Q: How does a binder cover a greasy, aromatic patch while satisfying the polar groups around it? That is the problem at this site on a Streptomyces flavoprotein.

The target is: MTAAAPEFTGERLIVMATGGIQTTLLPTWLDWLRTNYPATHVRCVLTPSALRFTTPLACSAFSGGQQPLTDTWNQDIDHAVHVELADWADGIIVHPATFHTVTRLALGITDTPMTLALQCTSAPVVVCPALPPGGSDSPAYRANVATLAERPRTAVLPPTQGVSTSTGRTQIGTAAFFPHALTALEDLKETL

The starting design, a two-helix minibinder of 63 residues, is: HRSSAEEEQEEFFELMLEFEDELYDIIDRYEDNGDDDDDYQEALSRIEQEIQRRYREARRRLR

Structure prediction before any mutation:
Amino acid sequence: MTAAAPEFTGERLIVMATGGIQTTLLPTWLDWLRTNYPATHVRCVLTPSALRFTTPLACSAFSGGQQPLTDTWNQDIDHAVHVELADWADGIIVHPATFHTVTRLALGITDTPMTLALQCTSAPVVVCPALPPGGSDSPAYRANVATLAERPRTAVLPPTQGVSTSTGRTQIGTAAFFPHALTALEDLKETL
Amino acid sequence: HRSSAEEEQEEFFELMLEFEDELYDIIDRYEDNGDDDDDYQEALSRIEQEIQRRYREARRRLR
Repeated sequence: MTAAAPEFTGERLIVMATGGIQTTLLPTWLDWLRTNYPATHVRCVLTPSALRFTTPLACSAFSGGQQPLTDTWNQDIDHAVHVELADWADGIIVHPATFHTVTRLALGITDTPMTLALQCTSAPVVVCPALPPGGSDSPAYRANVATLAERPRTAVLPPTQGVSTSTGRTQIGTAAFFPHALTALEDLKETL
Repeated sequence: HRSSAEEEQEEFFELMLEFEDELYDIIDRYEDNGDDDDDYQEALSRIEQEIQRRYREARRRLR
């Protein structure tokens, strides 16, 4: 376990959260970012499925009043939200990234502002998958991770294997501990 | 003894890892019960309340 906040020099960070239970902790991580990296401007994007685990109000309260974007086209009438996101960021974290999100990114599916921005950005991107039981053994998942690993300025942090407390079986892939995504972003910047 | 800042960071990371374990324990119990049961919603609410308590405590230290 890391005993200190990692070194991170990003100035414009986007945190994108999807429909995994670790999204419940996102407001606390936003507050942690604000406290430990006051020079970093942090923006938050929530998919509709992420709203089952947090709210825009909670994210705003923990980030000093910044409003998150909900990942739908209905939030921008004439503005190209995906261009704004893609051009603004100097680093993007997708945490947690569901199996569904990993698939859309790997296949180049661009059905939302978030997924389109992720294809268009030149910023480094760290993807932190969180998988249901059996997900990491899926041939489709493994192929999609391999595809993402070939993408320039992109890192996929392997999920941590969990053990079910009720069954004792190893089955759950939890998204990497959030601070490790900052280290991965910093590492990607050095290769640019 | 470590610096106060290092101790605070370590305690925070330990707490976040404990919350992650509790969240996955909740999912595991929900899947075992196989329904939209009140135990799942109550456990989520308890964790959310603890996060809110931590938020209020953190805000007071920042003022």

A: It needs a matching mix of nonpolar and polar side chains. All structures and binding outcomes here are computed, not measured.

Q: What is the expected outcome of F13N/D32E/L62M?

A: Probably much weaker binding than the start, with no reliable pose. Binder Phe13 normally nestles among the target's Trp29, Trp32 and Phe177. Losing that ring is a plausible cause, though the substitutions aren't separated.

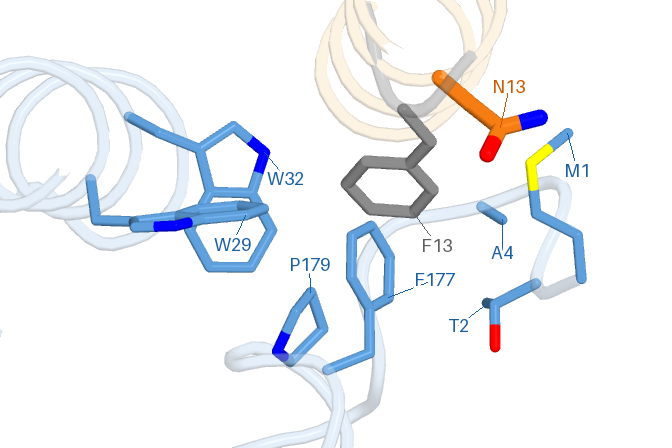
F13N overlaid on the earlier pose near target Trp29, Trp32 and Phe177, with the old side chain gray, the new orange and target residues blue. The close-ups each come from a single predicted structure, whose polar contacts are dashed; some don't hold up in repeat predictions, and the text doesn't count them.

Q: Would E48R make the binder better?

A: Probably, yes, and it becomes the running best. Binder Glu48 has no steady partner, whereas arginine lies against target Thr24, perhaps thanks to its longer reach. Binder Arg59 also settles against target Asp31.

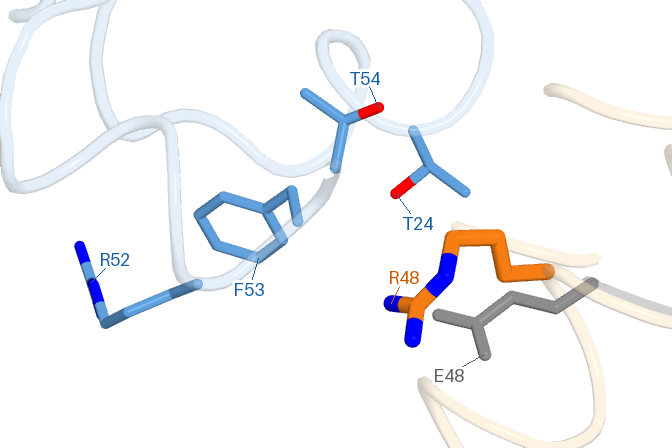
E48R beside target Thr24, Arg52 and Phe53.

Q: With E48R carried forward, is E20Y/Q41E/L44N something I'd regret ordering?

A: Probably; predicted binding gets far worse, and the placement is uncertain. Binder Glu20 ordinarily hydrogen-bonds to target Gln22, while Leu44 covers target Ile21 and Phe53. Bulky tyrosine and polar asparagine may suit those jobs poorly.

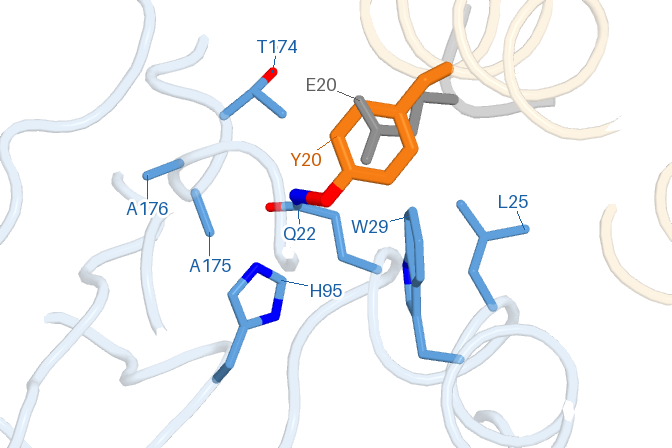
E20Y near target Gln22, Leu25 and Trp29.

Q: What should I expect from Q9V/L23H/R59Q?

A: Probably greatly diminished binding, without a dependable pose. Valine cannot reproduce binder Gln9's hydrogen bonds to target Trp32 and Asn36. Histidine adds polarity where Leu23 meets target Ile21 and Leu25, and glutamine lacks the charge for Arg59's salt bridge to target Asp31. Any of these could matter.

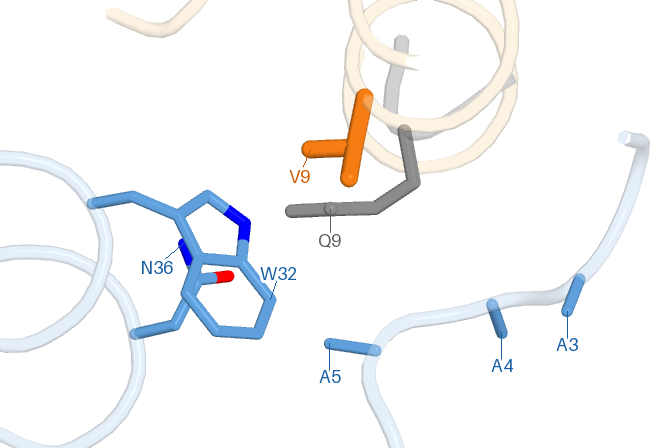
Q9V overlaid on the earlier pose near target Trp32 and Asn36.

Q: Would Y55H improve things?

A: Probably not; it looks worse. Binder Tyr55 touches target Thr28 and Phe62 and hydrogen-bonds to Asp31. Histidine keeps only Thr28, suggesting it is too short, and binder Arg59 loses its hydrogen bond to target Thr35.

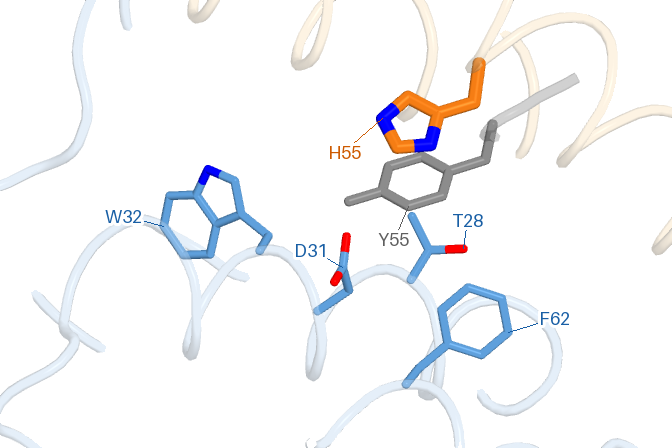
Y55H with target Thr28, Asp31 and Phe62.

Q: Would I regret ordering D28N/I51T/Y55F?

A: Probably; modelled binding gets worse. Without the hydroxyl, binder Phe55 cannot hydrogen-bond to target Asp31, and it trades Phe62 for Trp32. Binder Thr51 brings polarity against target Leu25, while Asn28 stays marginal. The missing bond echoes Y55H, but may share the blame.

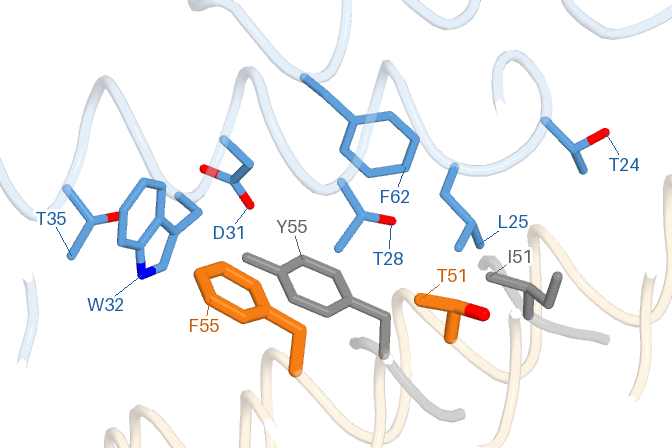
Y55F and I51T near target Leu25, Thr28, Asp31 and Trp32.

Q: What is the expected outcome of Q52A?

A: Probably unchanged binding, so Gln52 stays. This binder residue rests on target Phe62, which alanine only grazes, so the contact seems dispensable. So does binder Arg59's hydrogen bond to target Thr35, which also disappears.

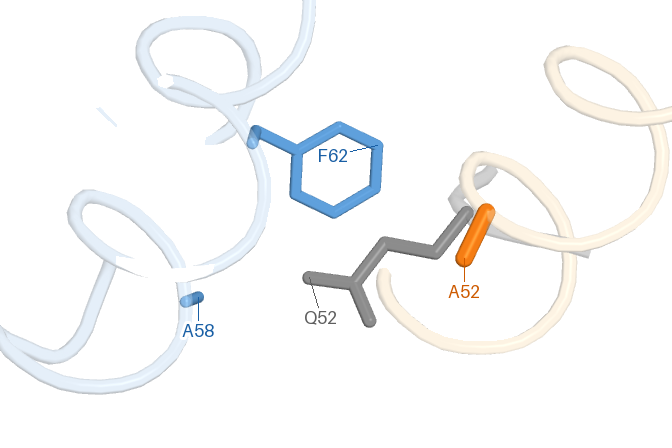
Q52A beside target Ala58 and Phe62.

Q: Would E6R/E10L/Y40F make a better binder?

A: Probably not; it looks far worse and finds no convincing placement. All three original residues only skim the target, so the contacts don't explain it.

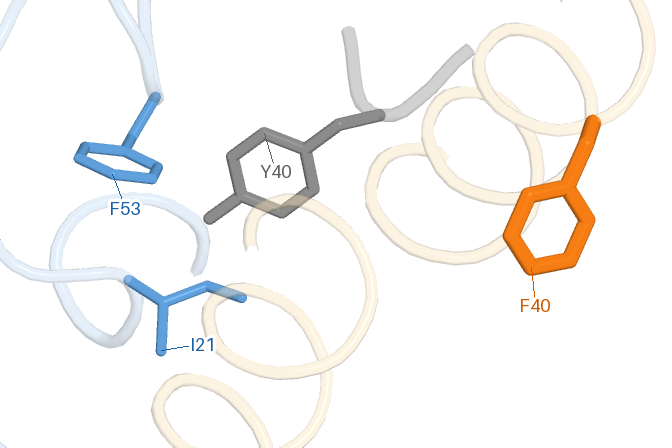
Y40F overlaid on the earlier pose near target Ile21 and Phe53.

Q: Is R59Y an order I'd regret?

A: Probably; predicted binding falls sharply, leaving no trustworthy pose. Binder Arg59 forms a salt bridge with target Asp31 and a hydrogen bond with Thr35, despite the target's Arg34 nearby. A rigid, neutral ring presumably cannot replace that flexible, charged arm.

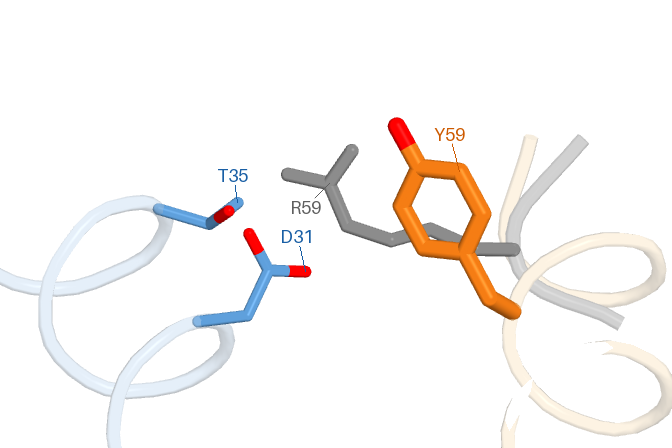
R59Y overlaid on the earlier pose near target Asp31 and Thr35.

Q: What is the outlook for L44M/I51A/R59L?

A: Probably diminished binding. Binder Met44 keeps leucine's partners and adds target Thr24, but Ala51 hardly reaches target Leu25. Binder Leu59 touches target Thr35 without the salt bridge, and Tyr55 loses its bond to target Asp31. Those losses may outweigh the gain, although this candidate still docks without Arg59.

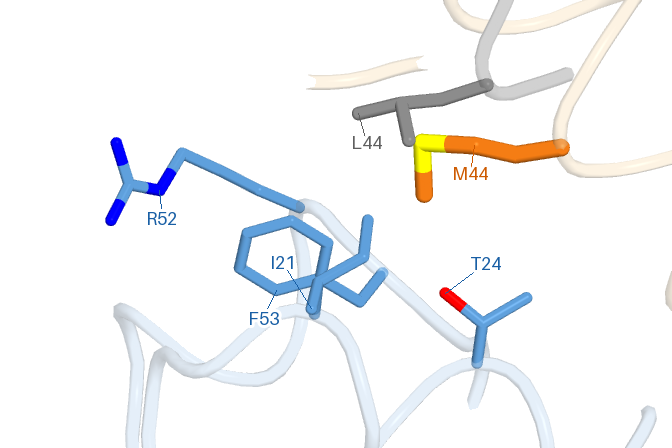
L44M among target Ile21, Thr24 and Phe53.

Q: Would Y40L/L44A/R63Y help?

A: Probably not; it looks worse. Binder Leu40 meets target Phe53, binder Asp37 gains a salt bridge to target Arg52, and position 63 remains unengaged. However, Ala44 scarcely reaches target Ile21 and Phe53, plausibly leaving them poorly covered.

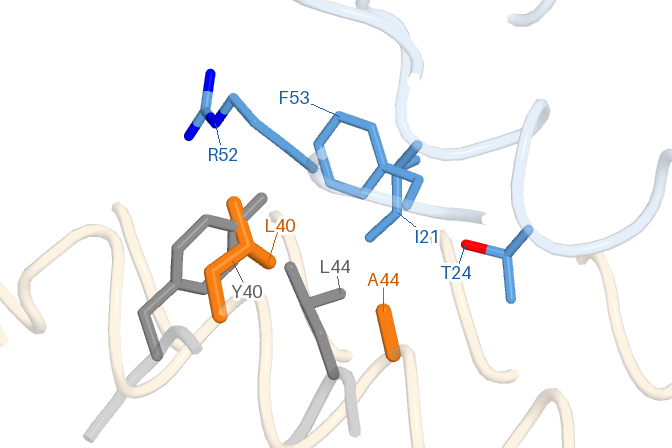
L44A and Y40L near target Ile21, Arg52 and Phe53.

Q: Would I regret F13I/D25L/Q52I?

A: Probably; computed binding gets much worse. Of binder Phe13's broad pocket, isoleucine retains only target Phe177, while binder Leu25 and Ile52 find no steady partners. Since Q52A is tolerated and Asp25 is peripheral, the missing ring is the likeliest cause.

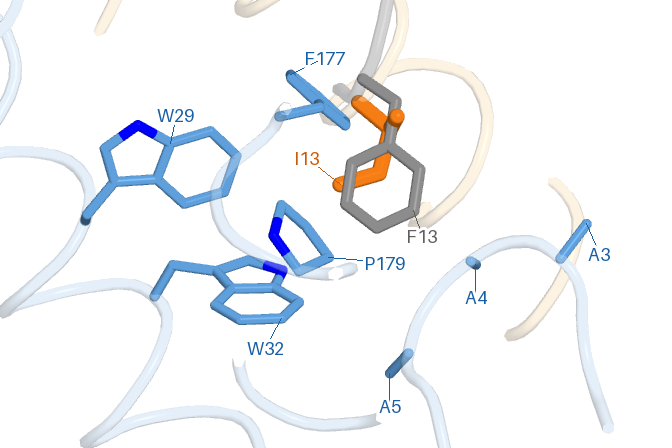
F13I with target Trp29, Trp32 and Phe177.

Q: What is expected of D25E/Y55H/R59K?

A: Probably far weaker binding. The binder's second helix appears displaced: His55 and Lys59 meet target Leu57 instead of Asp31, and Leu44, Arg48 and Ile51 lose target Ile21, Thr24 and Leu25, respectively. Binder Glu25 remains marginal. A positive charge at 59 seems insufficient to hold this candidate in place.

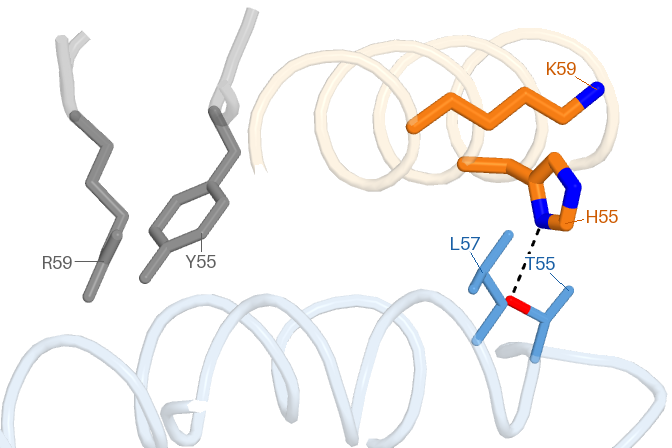
Y55H and R59K near target Thr55 and Leu57, with the old binder overlaid on the new pose.

Q: Would Y24M/Y40N/R56Q be an improvement?

A: Probably not; it looks worse. Binder Tyr24 spans target Ile21, Ile172 and Thr174 and hydrogen-bonds to Gln22. Methionine keeps only Ile172, which may explain the decline. Binder Asn40 also loses touch, while Gln56 still brushes target Phe62.

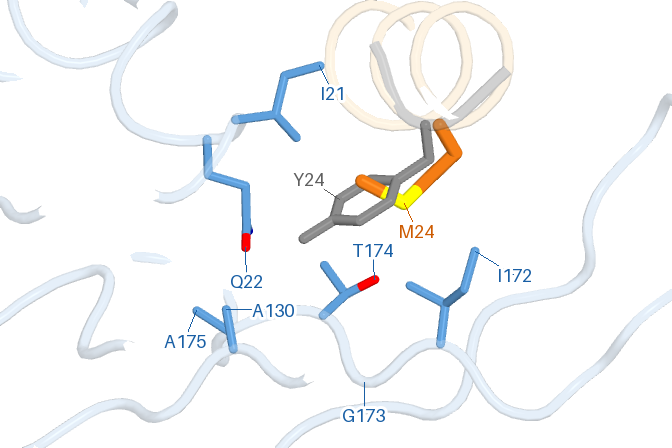
Y24M near target Ile21, Gln22, Ile172 and Thr174.

Q: Is F13I/L23I/L44Q something I'd regret?

A: Probably; predicted binding drops steeply, with no settled pose. The binder loses Phe13's ring, changes the branching at 23 and turns polar at 44. All face nonpolar target surface, so each could contribute.

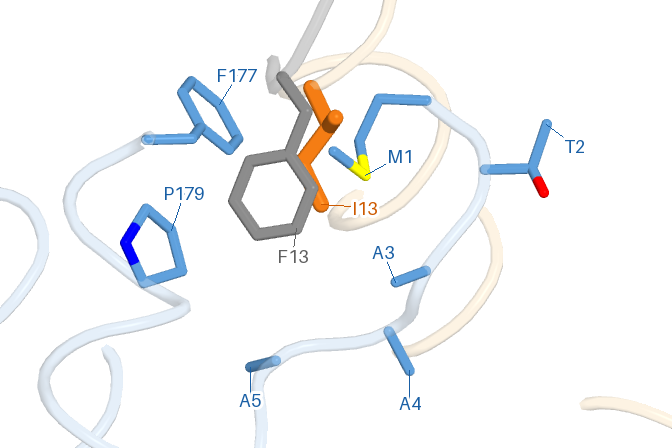
F13I overlaid on the earlier pose near target Ala4, Phe177 and Pro179.

Q: What is the expected outcome of I27L/Y40F/L44I?

A: Probably improved binding, making this the running best. Binder Leu27 keeps target Ile21, and Ile44 keeps target Ile21 and Phe53. Where Tyr40 only grazes the surface, Phe40 lies against target Arg52 and Phe53. Arg52 also gains a salt bridge from binder Asp37 and contact with Gln41. Better nonpolar fit may draw this end closer, though no substitution earns sole credit. Y40F also appears in a far worse candidate, so its company seems to matter.

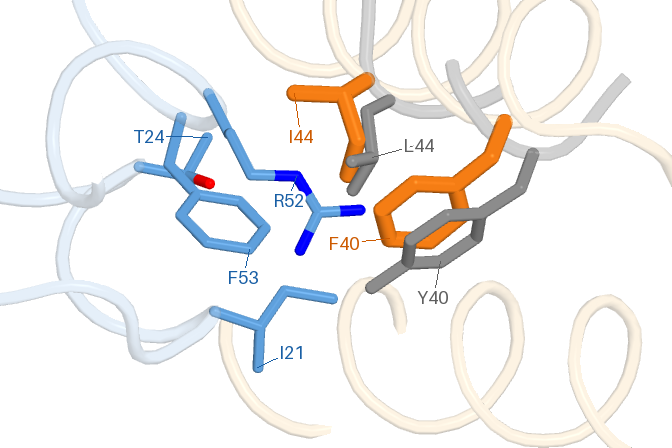
L44I and Y40F beside target Ile21, Arg52 and Phe53.

Q: Which design is best overall?

A: The one carrying I27L/Y40F/L44I/E48R, predicted to bind far better than the start, with a confidently modelled interface.

Its sequence is: HRSSAEEEQEEFFELMLEFEDELYDILDRYEDNGDDDDDFQEAISRIRQEIQRRYREARRRLR

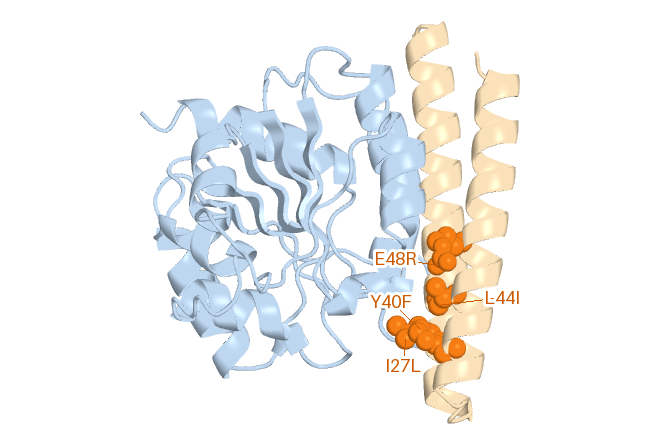
The final complex, with the target pale blue, the binder pale orange and the I27L/Y40F/L44I/E48R side chains as orange spheres.

Q: So what does this target want from a binder?

A: On the binder's first helix, the predictions favor a nonpolar stripe: Phe12, Phe13 and Met16 around target Trp29, Trp32 and Phe177, then Leu23, Tyr24 and Leu27 over target Ile21. Hydrogen bonds flank it, from Gln9 to target Trp32 and Asn36, and from Glu20 and Tyr24 to target Gln22.

On the second helix, they favor sizeable hydrophobic residues at 40 and 44 against target Phe53, and at 51 against Leu25, with binder Asp37 facing target Arg52. Single substitutions give the clearest support for arginine at 48, beside target Thr24, and for tyrosine at 55 and arginine at 59, near target Asp31 and Thr35. Position 52 tolerates alanine.

The predictions discourage histidine at 55 and tyrosine at 59. Less certainly, since these substitutions come in groups, they also discourage removing the rings at 13 and 24, shrinking 44 or 51, and making 23, 44 or 51 polar.